# Side-chain changes in a minibinder against a *Mucilaginibacter* response regulator

The target was a response regulator transcription factor from *Mucilaginibacter*.

Target sequence: MAAKILVIEDDKDILDVLEYVLEDAGYDVITAANGSVLVNINAIKPDVILIDEWLGAEKGSQHCKFLKSTTAMRHIPVVMMSAAMDIEHIADECGADAYIKKPFDIDHVTFITGSLLGNTVSNSCLPV

Starting binder sequence: SRARREFVGEIRRKVEAHAGSKDPEDRRLIREINEAIEEYERSEVGSPRAAALKREILRLILILLPNVAIRRRQQ

A model of the two together, with the target as the first chain:
């Protein structure tokens, strides 16, 4: 069963291309334009979340803080995406597991996503 | 194939939206994307070469699109 990636990006063209990249890498991709999708997170059950810092009026880092402060959701790896020079600081402050600086290197996008999946998927299914 | 035509059509639409750019880097990227699309369309469906060309197209457009978005924001 393919790992499920939730991508939150308000630029439709960038979102469409990221979907192609991740699908081509073998992932099941769910896309959204803003953070309202997170009310459905229990139904989606994503294995990784990629979220852009700039979502119009919203900040992706605020959503990341919310996810990481919530016991039921803090285990889901979050990758922050941004062109901001201080993205490393933003990612650290919000508790993100990784960051990707724009413009995108698609090999880096797929590498970071794959690395986080290895840590999360294997651990979540351990028998007692 | 239908999946190939849909992919190429989508990429062409996104690139054409920026065809009037006067930025030299945008013009170079657009030229390279269009050349890669032409090679992709001539490649054997399902071949390793076709897969590599698709990845190259995706690489180039993910450089182009964020750069244009950044410049629009600065205007």
């Amino acid at each position: 069963m393919a790992a499920k990636i939730l991508v939150i990006e308000d630029d439709k063209d960038i979102l469409d291309v990221l979907e192609y990249v991740l699908e081509d890498a073998g992932y099941d991709v769910i896309t959204a334009a803003n953070g309202s999708v997170l009310v459905n997170i229990n139904a989606i059950k994503p294995d990784v979340i990629l979220i852009d810092e700039w979502l119009g009026a919203e900040k992706g880092s605020q959503h990341c803080k919310f996810l990481k402060s919530t016991t039921a959701m803090r285990h889901i790896p979050v990758v922050m995406m941004s062109a901001a020079m201080d993205i490393e600081h933003i990612a650290d402050e919000c508790g993100a597991d990784a960051y990707i600086k724009k413009p995108f290197d698609i090999d880096h996008v797929t590498f970071i996503t794959g690395s986080l999946l290895g840590n999360t998927v294997s651990n979540s299914c351990l028998p007692v | 194939s239908r999946a190939r035509r849909e992919f190429v059509g989508e990429i062409r639409r996104k690139v054409e939206a920026h065809a009037g750019s006067k930025d030299p880097e945008d013009r170079r990227l657009i030229r390279e994307i269009n050349e890669a699309i032409e090679e992709y369309e001539r490649s054997e469906v399902g071949s390793p070469r076709a897969a590599a060309l698709k990845r190259e197209i995706l690489r180039l457009i993910l450089i182009l699109l964020p750069n244009v978005a950044i410049r629009r924001r600065q205007q």

All structures and binding effects were predicted by assessing computer-generated interfaces, and none was measured.

## The helical face around target Asp13 and Val17

The first trial put tyrosine in place of Leu65, which packed from the binder's third helix against target Asp13 and Ile14. Predicted affinity fell far below that of the starting design, which remained the baseline. No reliable bound arrangement emerged, perhaps because the ring was too bulky for this site.

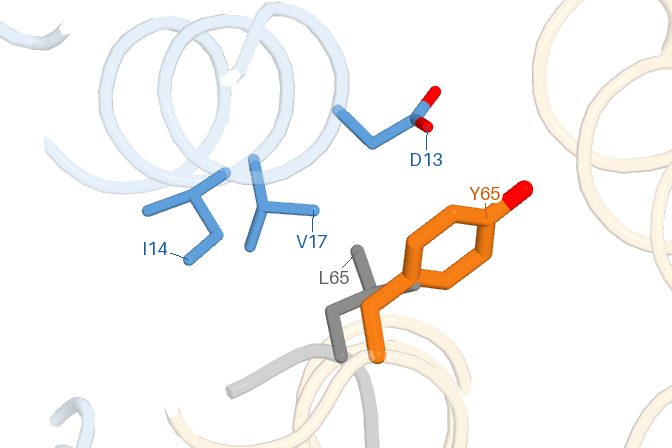
Tyrosine in place of Leu65 near target Asp13, Ile14 and Val17, with the old side chain gray, the new one orange and target residues blue. In every panel, a dashed line is a polar contact in that particular model; some don't hold up in repeat predictions, and the text doesn't count them.

The second trial combined arginine in place of Lys14, valine in place of Ala69 and glutamine in place of Ile70. Lys14, in the first helix, formed salt bridges with target Asp13 and Asp16 and packed on Val17; Ala69 grazed target Asp11, and Ile70 rested on target Ala83. Modelled binding was greatly reduced. Valine gained packing on target Asp11 and Ile14, but arginine lost Val17 and glutamine scarcely reached Ala83. Lost nonpolar contact may have outweighed the gain.

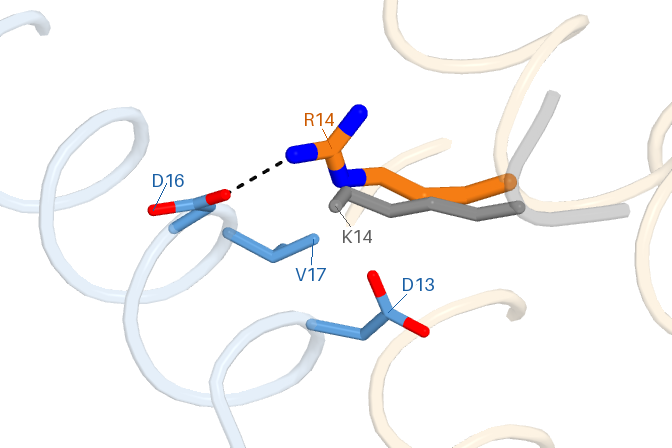
Arginine in place of Lys14 beside target Asp13, Asp16 and Val17.

Next came phenylalanine in place of Lys14 and asparagine in place of Leu62, which lay against target Val17, Leu18, Phe104 and Ile106. The pair proved a heavy loss for predicted binding, with no dependable pose. Removing the charge facing the aspartates or putting an amide into a hydrophobic patch could each have been responsible.

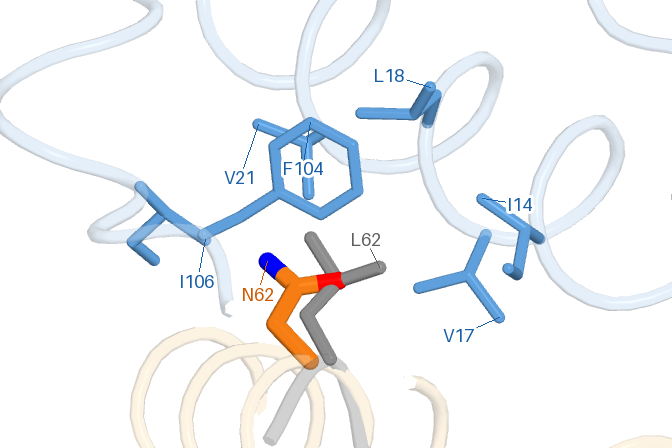
Asparagine in place of Leu62, overlaid on the earlier pose, among target Val17, Leu18, Phe104 and Ile106.

The fourth trial isolated arginine in place of Lys14, the partner of target Asp13, Asp16 and Val17. This variant was computed to bind far more weakly than the baseline. The salt bridges survived, and binder Leu62 gained a backbone hydrogen bond to target Phe104, but packing on Val17 disappeared. Charge alone was apparently insufficient, and lysine's slimmer shape may have fitted better.

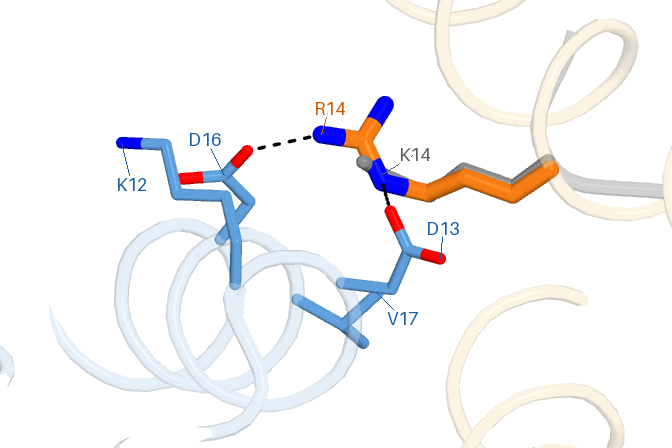
Arginine in place of Lys14 near target Lys12, Asp13, Asp16 and Val17.

## The margins of the hydrophobic patch

The fifth trial placed methionine in place of Ile63, which only brushed target Pro103 and Phe104. Expected binding was about level with the baseline, and the change was not kept. Methionine made no lasting contact, and binder Pro66 lost its packing on target Lys102 and Phe104, suggesting that these contacts contributed little.

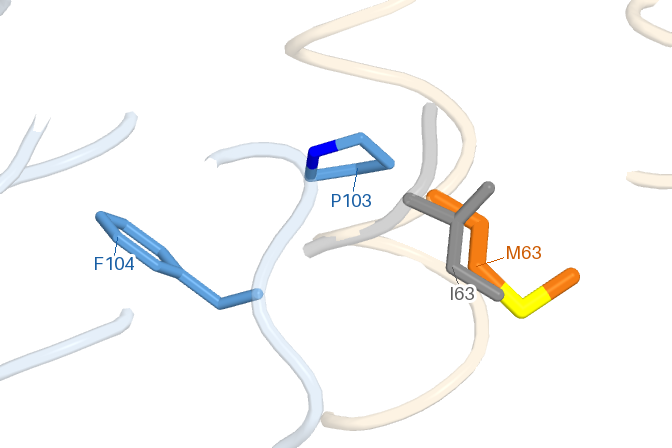
Methionine in place of Ile63 near target Pro103 and Phe104.

The sixth trial introduced glutamine in place of Arg27, a second-helix residue without steady target contact, and tyrosine in place of Ile61, which packed on target Val17. Predicted affinity exceeded that of the baseline, and both changes were carried forward. Tyrosine retained Val17 and hydrogen-bonded to target Asp13, while glutamine remained out of contact. The pose shifted, pairing binder Arg59 with target Asp107 but costing Lys14 and Leu58 some packing. The new polar contacts may have helped, although neither change was tested alone.

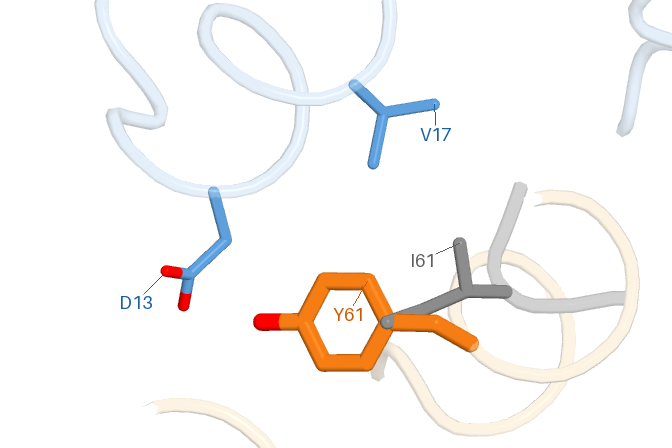
Tyrosine in place of Ile61 beside target Asp13 and Val17.

The seventh trial combined methionine in place of Lys54, lysine in place of Leu62 and tyrosine in place of Leu65. In the new baseline, Lys54 formed a salt bridge with target Asp24, Leu62 touched target Val17 and Phe104, and Leu65 touched target Asp13. Modelled binding dropped steeply, and no credible pose was found. Tyrosine 65 had already been harmful alone, and a charge in the hydrophobic patch probably added to the damage.

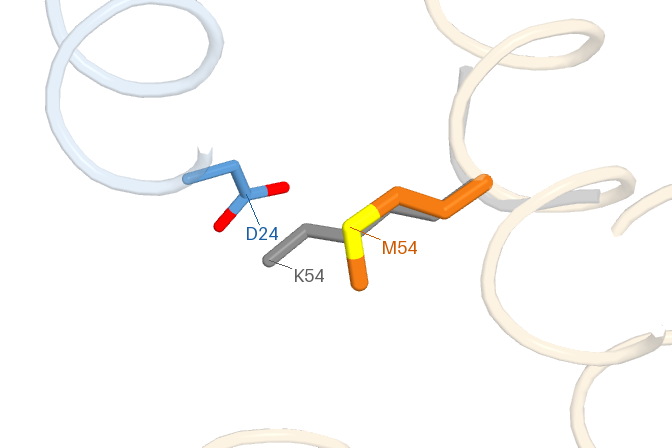
Methionine in place of Lys54, overlaid on the earlier pose, near target Asp24.

## The acidic rim at target Asp24 and Asp107

The eighth trial placed phenylalanine in place of Lys54, tryptophan in place of Arg55 and tyrosine in place of Arg59. These third-helix residues had respectively paired with target Asp24, packed on Ile106 and paired with Asp107. The combination was a major setback for predicted binding. In a shifted pose, the rings packed on target Tyr20, Asp24, Asp105 and Ile106, while binder Lys14 lost target Asp16. New salt bridges from binder Arg2 and Arg4 apparently could not compensate for the charge pairs removed.

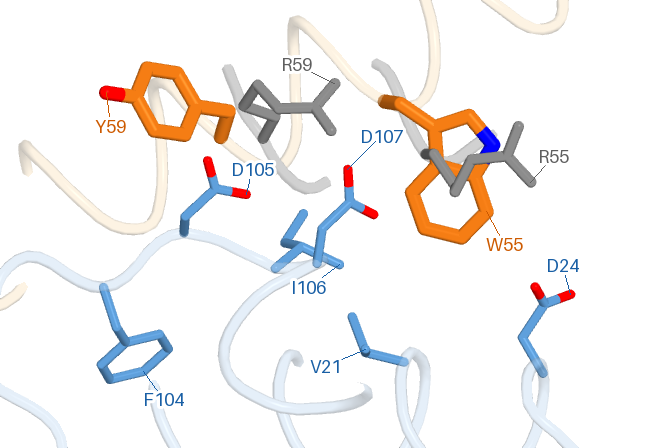
Tryptophan in place of Arg55 and tyrosine in place of Arg59 near target Asp24, Asp105, Ile106 and Asp107.

The ninth trial tested only tyrosine in place of Arg59, the partner of target Asp107. The variant was predicted to be a much weaker binder. Tyrosine merely skimmed target Phe104, Asp105 and Ile106, so a salt bridge seemed to have been surrendered for very little packing.

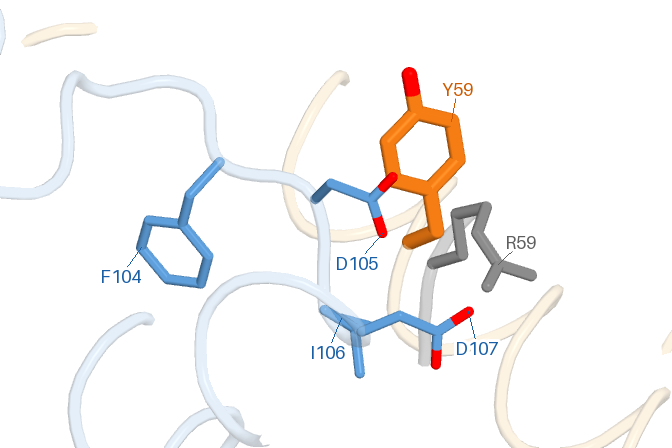
Tyrosine in place of Arg59 near target Phe104, Asp105, Ile106 and Asp107.

The tenth trial put tyrosine in place of each of Phe7, Lys54 and Arg71. Phe7 packed on target Tyr20, Lys54 paired with target Asp24, and Arg71 had no stable contact. Expected binding was far poorer than the baseline's. Tyr7 hydrogen-bonded to the backbone of target Val17, but Tyr54 hardly reached target Tyr20 and Tyr71 contacted nothing. As in the eighth trial, the pose moved, binder Lys14 lost target Asp16 and binder Leu58 lost Tyr20, suggesting that a positive charge at position 54 helped hold the binder in register.

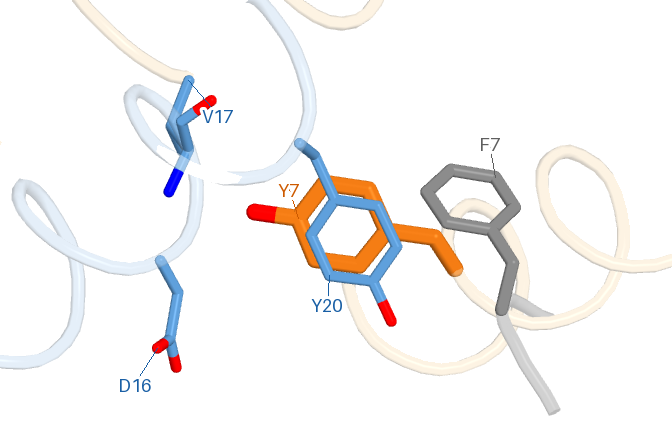
Tyrosine in place of Phe7 near target Asp16, Val17 and Tyr20.

## The loop at target Phe104 and its surroundings

The eleventh trial introduced glutamine in place of Pro66, a third-helix residue that by then had no steady target contact. Computed affinity surpassed that of the baseline, and the change was retained. Glutamine packed on target Pro103 and Phe104 and hydrogen-bonded to the Phe104 backbone, while the pose shifted and binder Phe7 left target Tyr20. Loops often expose unpaired backbone groups, and an amide satisfying one plausibly explained the gain.

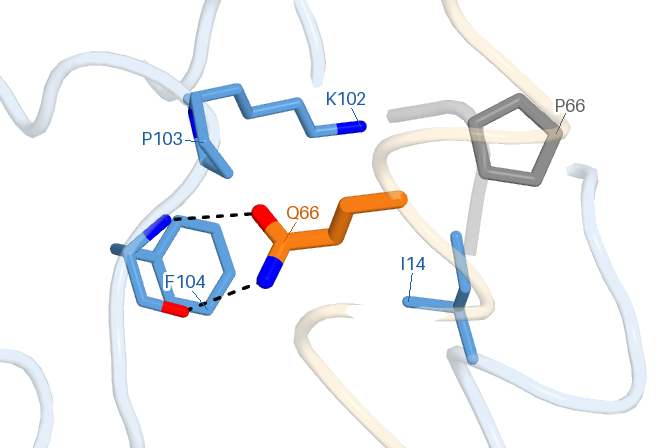
Glutamine in place of Pro66, with the old binder overlaid on the new pose, near target Lys102, Pro103 and Phe104.

The twelfth trial combined arginine in place of Leu62, isoleucine in place of Leu65 and isoleucine in place of Arg72. Leu62 contacted target Ile14, Val17, Phe104 and Ile106, Leu65 packed on target Asp13 and Ile14, and Arg72 grazed target Asp11. Predicted binding was sharply reduced, and no convincing pose remained. Burying a charge at position 62 was the likeliest cause, though it was not isolated.

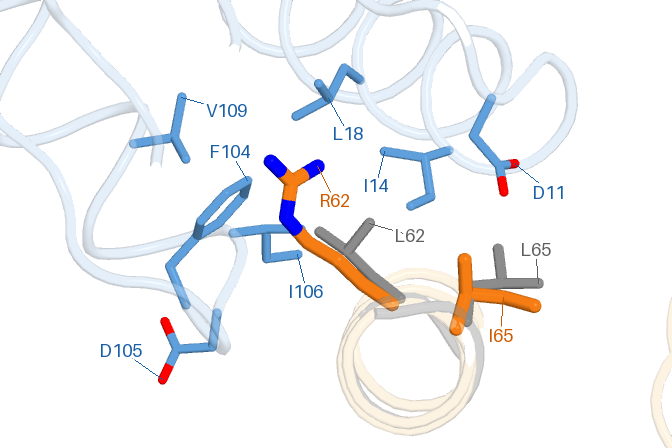
Arginine in place of Leu62 and isoleucine in place of Leu65, overlaid on the earlier pose, near target Ile14, Leu18, Phe104 and Ile106.

The thirteenth trial paired alanine in place of Glu39, which made no steady target contact, with methionine in place of Ile63, which brushed target Phe104. The pair was essentially neutral for modelled binding and was not adopted. Both methionine and binder Ile70 now packed on target Pro103, but such peripheral contact seemed to add little.

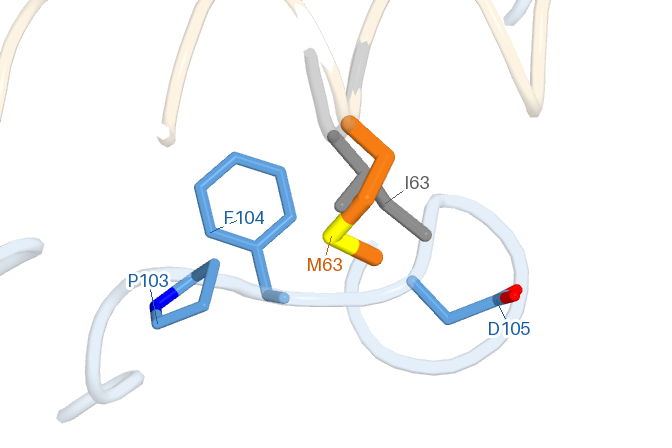
Methionine in place of Ile63 near target Pro103, Phe104 and Asp105.

The fourteenth trial put valine in place of Gln66, which packed on the target loop and hydrogen-bonded to its Phe104 backbone. This variant was predicted to bind much less well. Valine packed on target Ile14, Lys102 and Pro103 but could not form the hydrogen bond. Glutamine's advantage therefore probably lay in its amide, beyond the mere removal of proline from a helix.

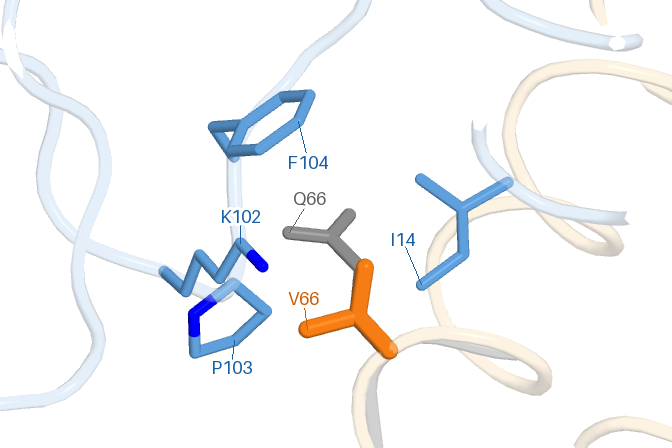
Valine in place of Gln66 among target Ile14, Lys102, Pro103 and Phe104.

## The target helix from Asp13 to Asp24

The fifteenth trial combined arginine in place of Pro48, arginine in place of Lys54 and isoleucine in place of Tyr61. Pro48 had no lasting target contact, Lys54 now hydrogen-bonded to target Tyr20, and Tyr61 touched only target Val17. Expected binding was stronger, and this design became the baseline. Arg54 restored the salt bridge to target Asp24, Ile61 kept Val17, and Arg48 stayed out of contact. Binder Phe7 regained target Tyr20, and Lys14 regained Asp16. Arginine's reach may have helped, but the credit could not be divided.

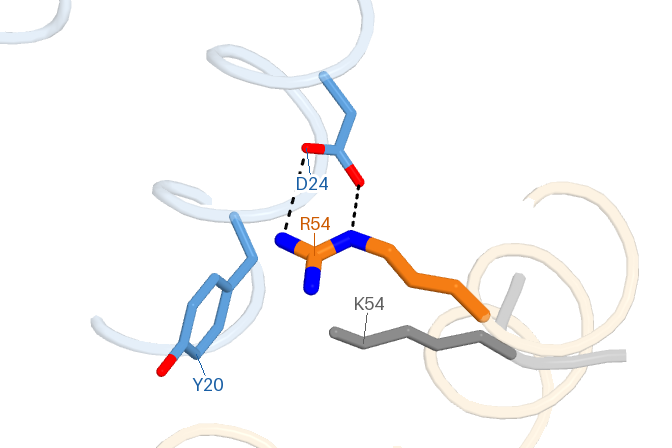
Arginine in place of Lys54 near target Tyr20 and Asp24.

The sixteenth trial introduced threonine in place of Leu58, which packed on target Tyr20 and Val21, and arginine in place of Leu65, which covered target Asp13, Ile14 and Val17. Predicted affinity trailed the baseline by a wide margin. Threonine lost Val21, arginine paired with Asp13 but gave up Ile14 and Val17, and binder Lys14 lost its packing. The added salt bridge apparently could not replace that nonpolar contact.

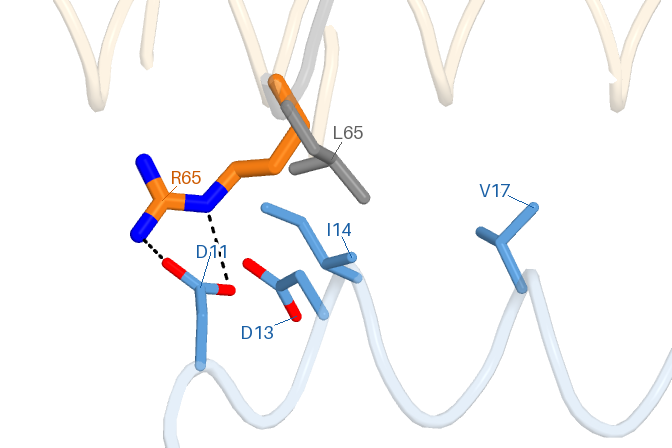
Arginine in place of Leu65 near target Asp11, Asp13, Ile14 and Val17.

## What the predictions favored

The best design came from the fifteenth trial and was predicted to bind far better than the start, with a confidently modelled interface. It carried Gln27, Arg48, Arg54 and Gln66, with position 61 back to isoleucine.

Final binder sequence: SRARREFVGEIRRKVEAHAGSKDPEDQRLIREINEAIEEYERSEVGSRRAAALRREILRLILILLQNVAIRRRQQ

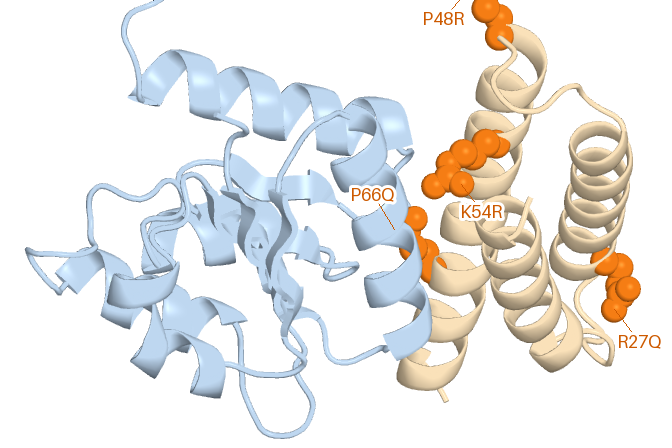
The final complex, with the target pale blue, the binder pale orange and side chains differing from the start as orange spheres.

The predictions favored a hydrophobic center with positive flanks. Binder Leu58, Leu62 and Leu65 covered target Ile14, Val17, Leu18, Tyr20, Val21, Phe104 and Ile106, supported by Phe7 and by either isoleucine or tyrosine at position 61. Around them, binder Lys14 paired with target Asp13 and Asp16, Arg54 with Asp24, Arg55 with Asp107, and Arg59 with Asp105 and Asp107. Binder position 66 favored glutamine, whose amide reached the target's Phe104 backbone, whereas position 63 tolerated isoleucine or methionine.

The clearest changes to avoid, each predicted to be harmful alone, were arginine at binder position 14, tyrosine at 59 or 65, and valine at 66. Polar or charged replacements for the central leucines and uncharged residues at position 54 were also disfavored, although they were only tested alongside other changes.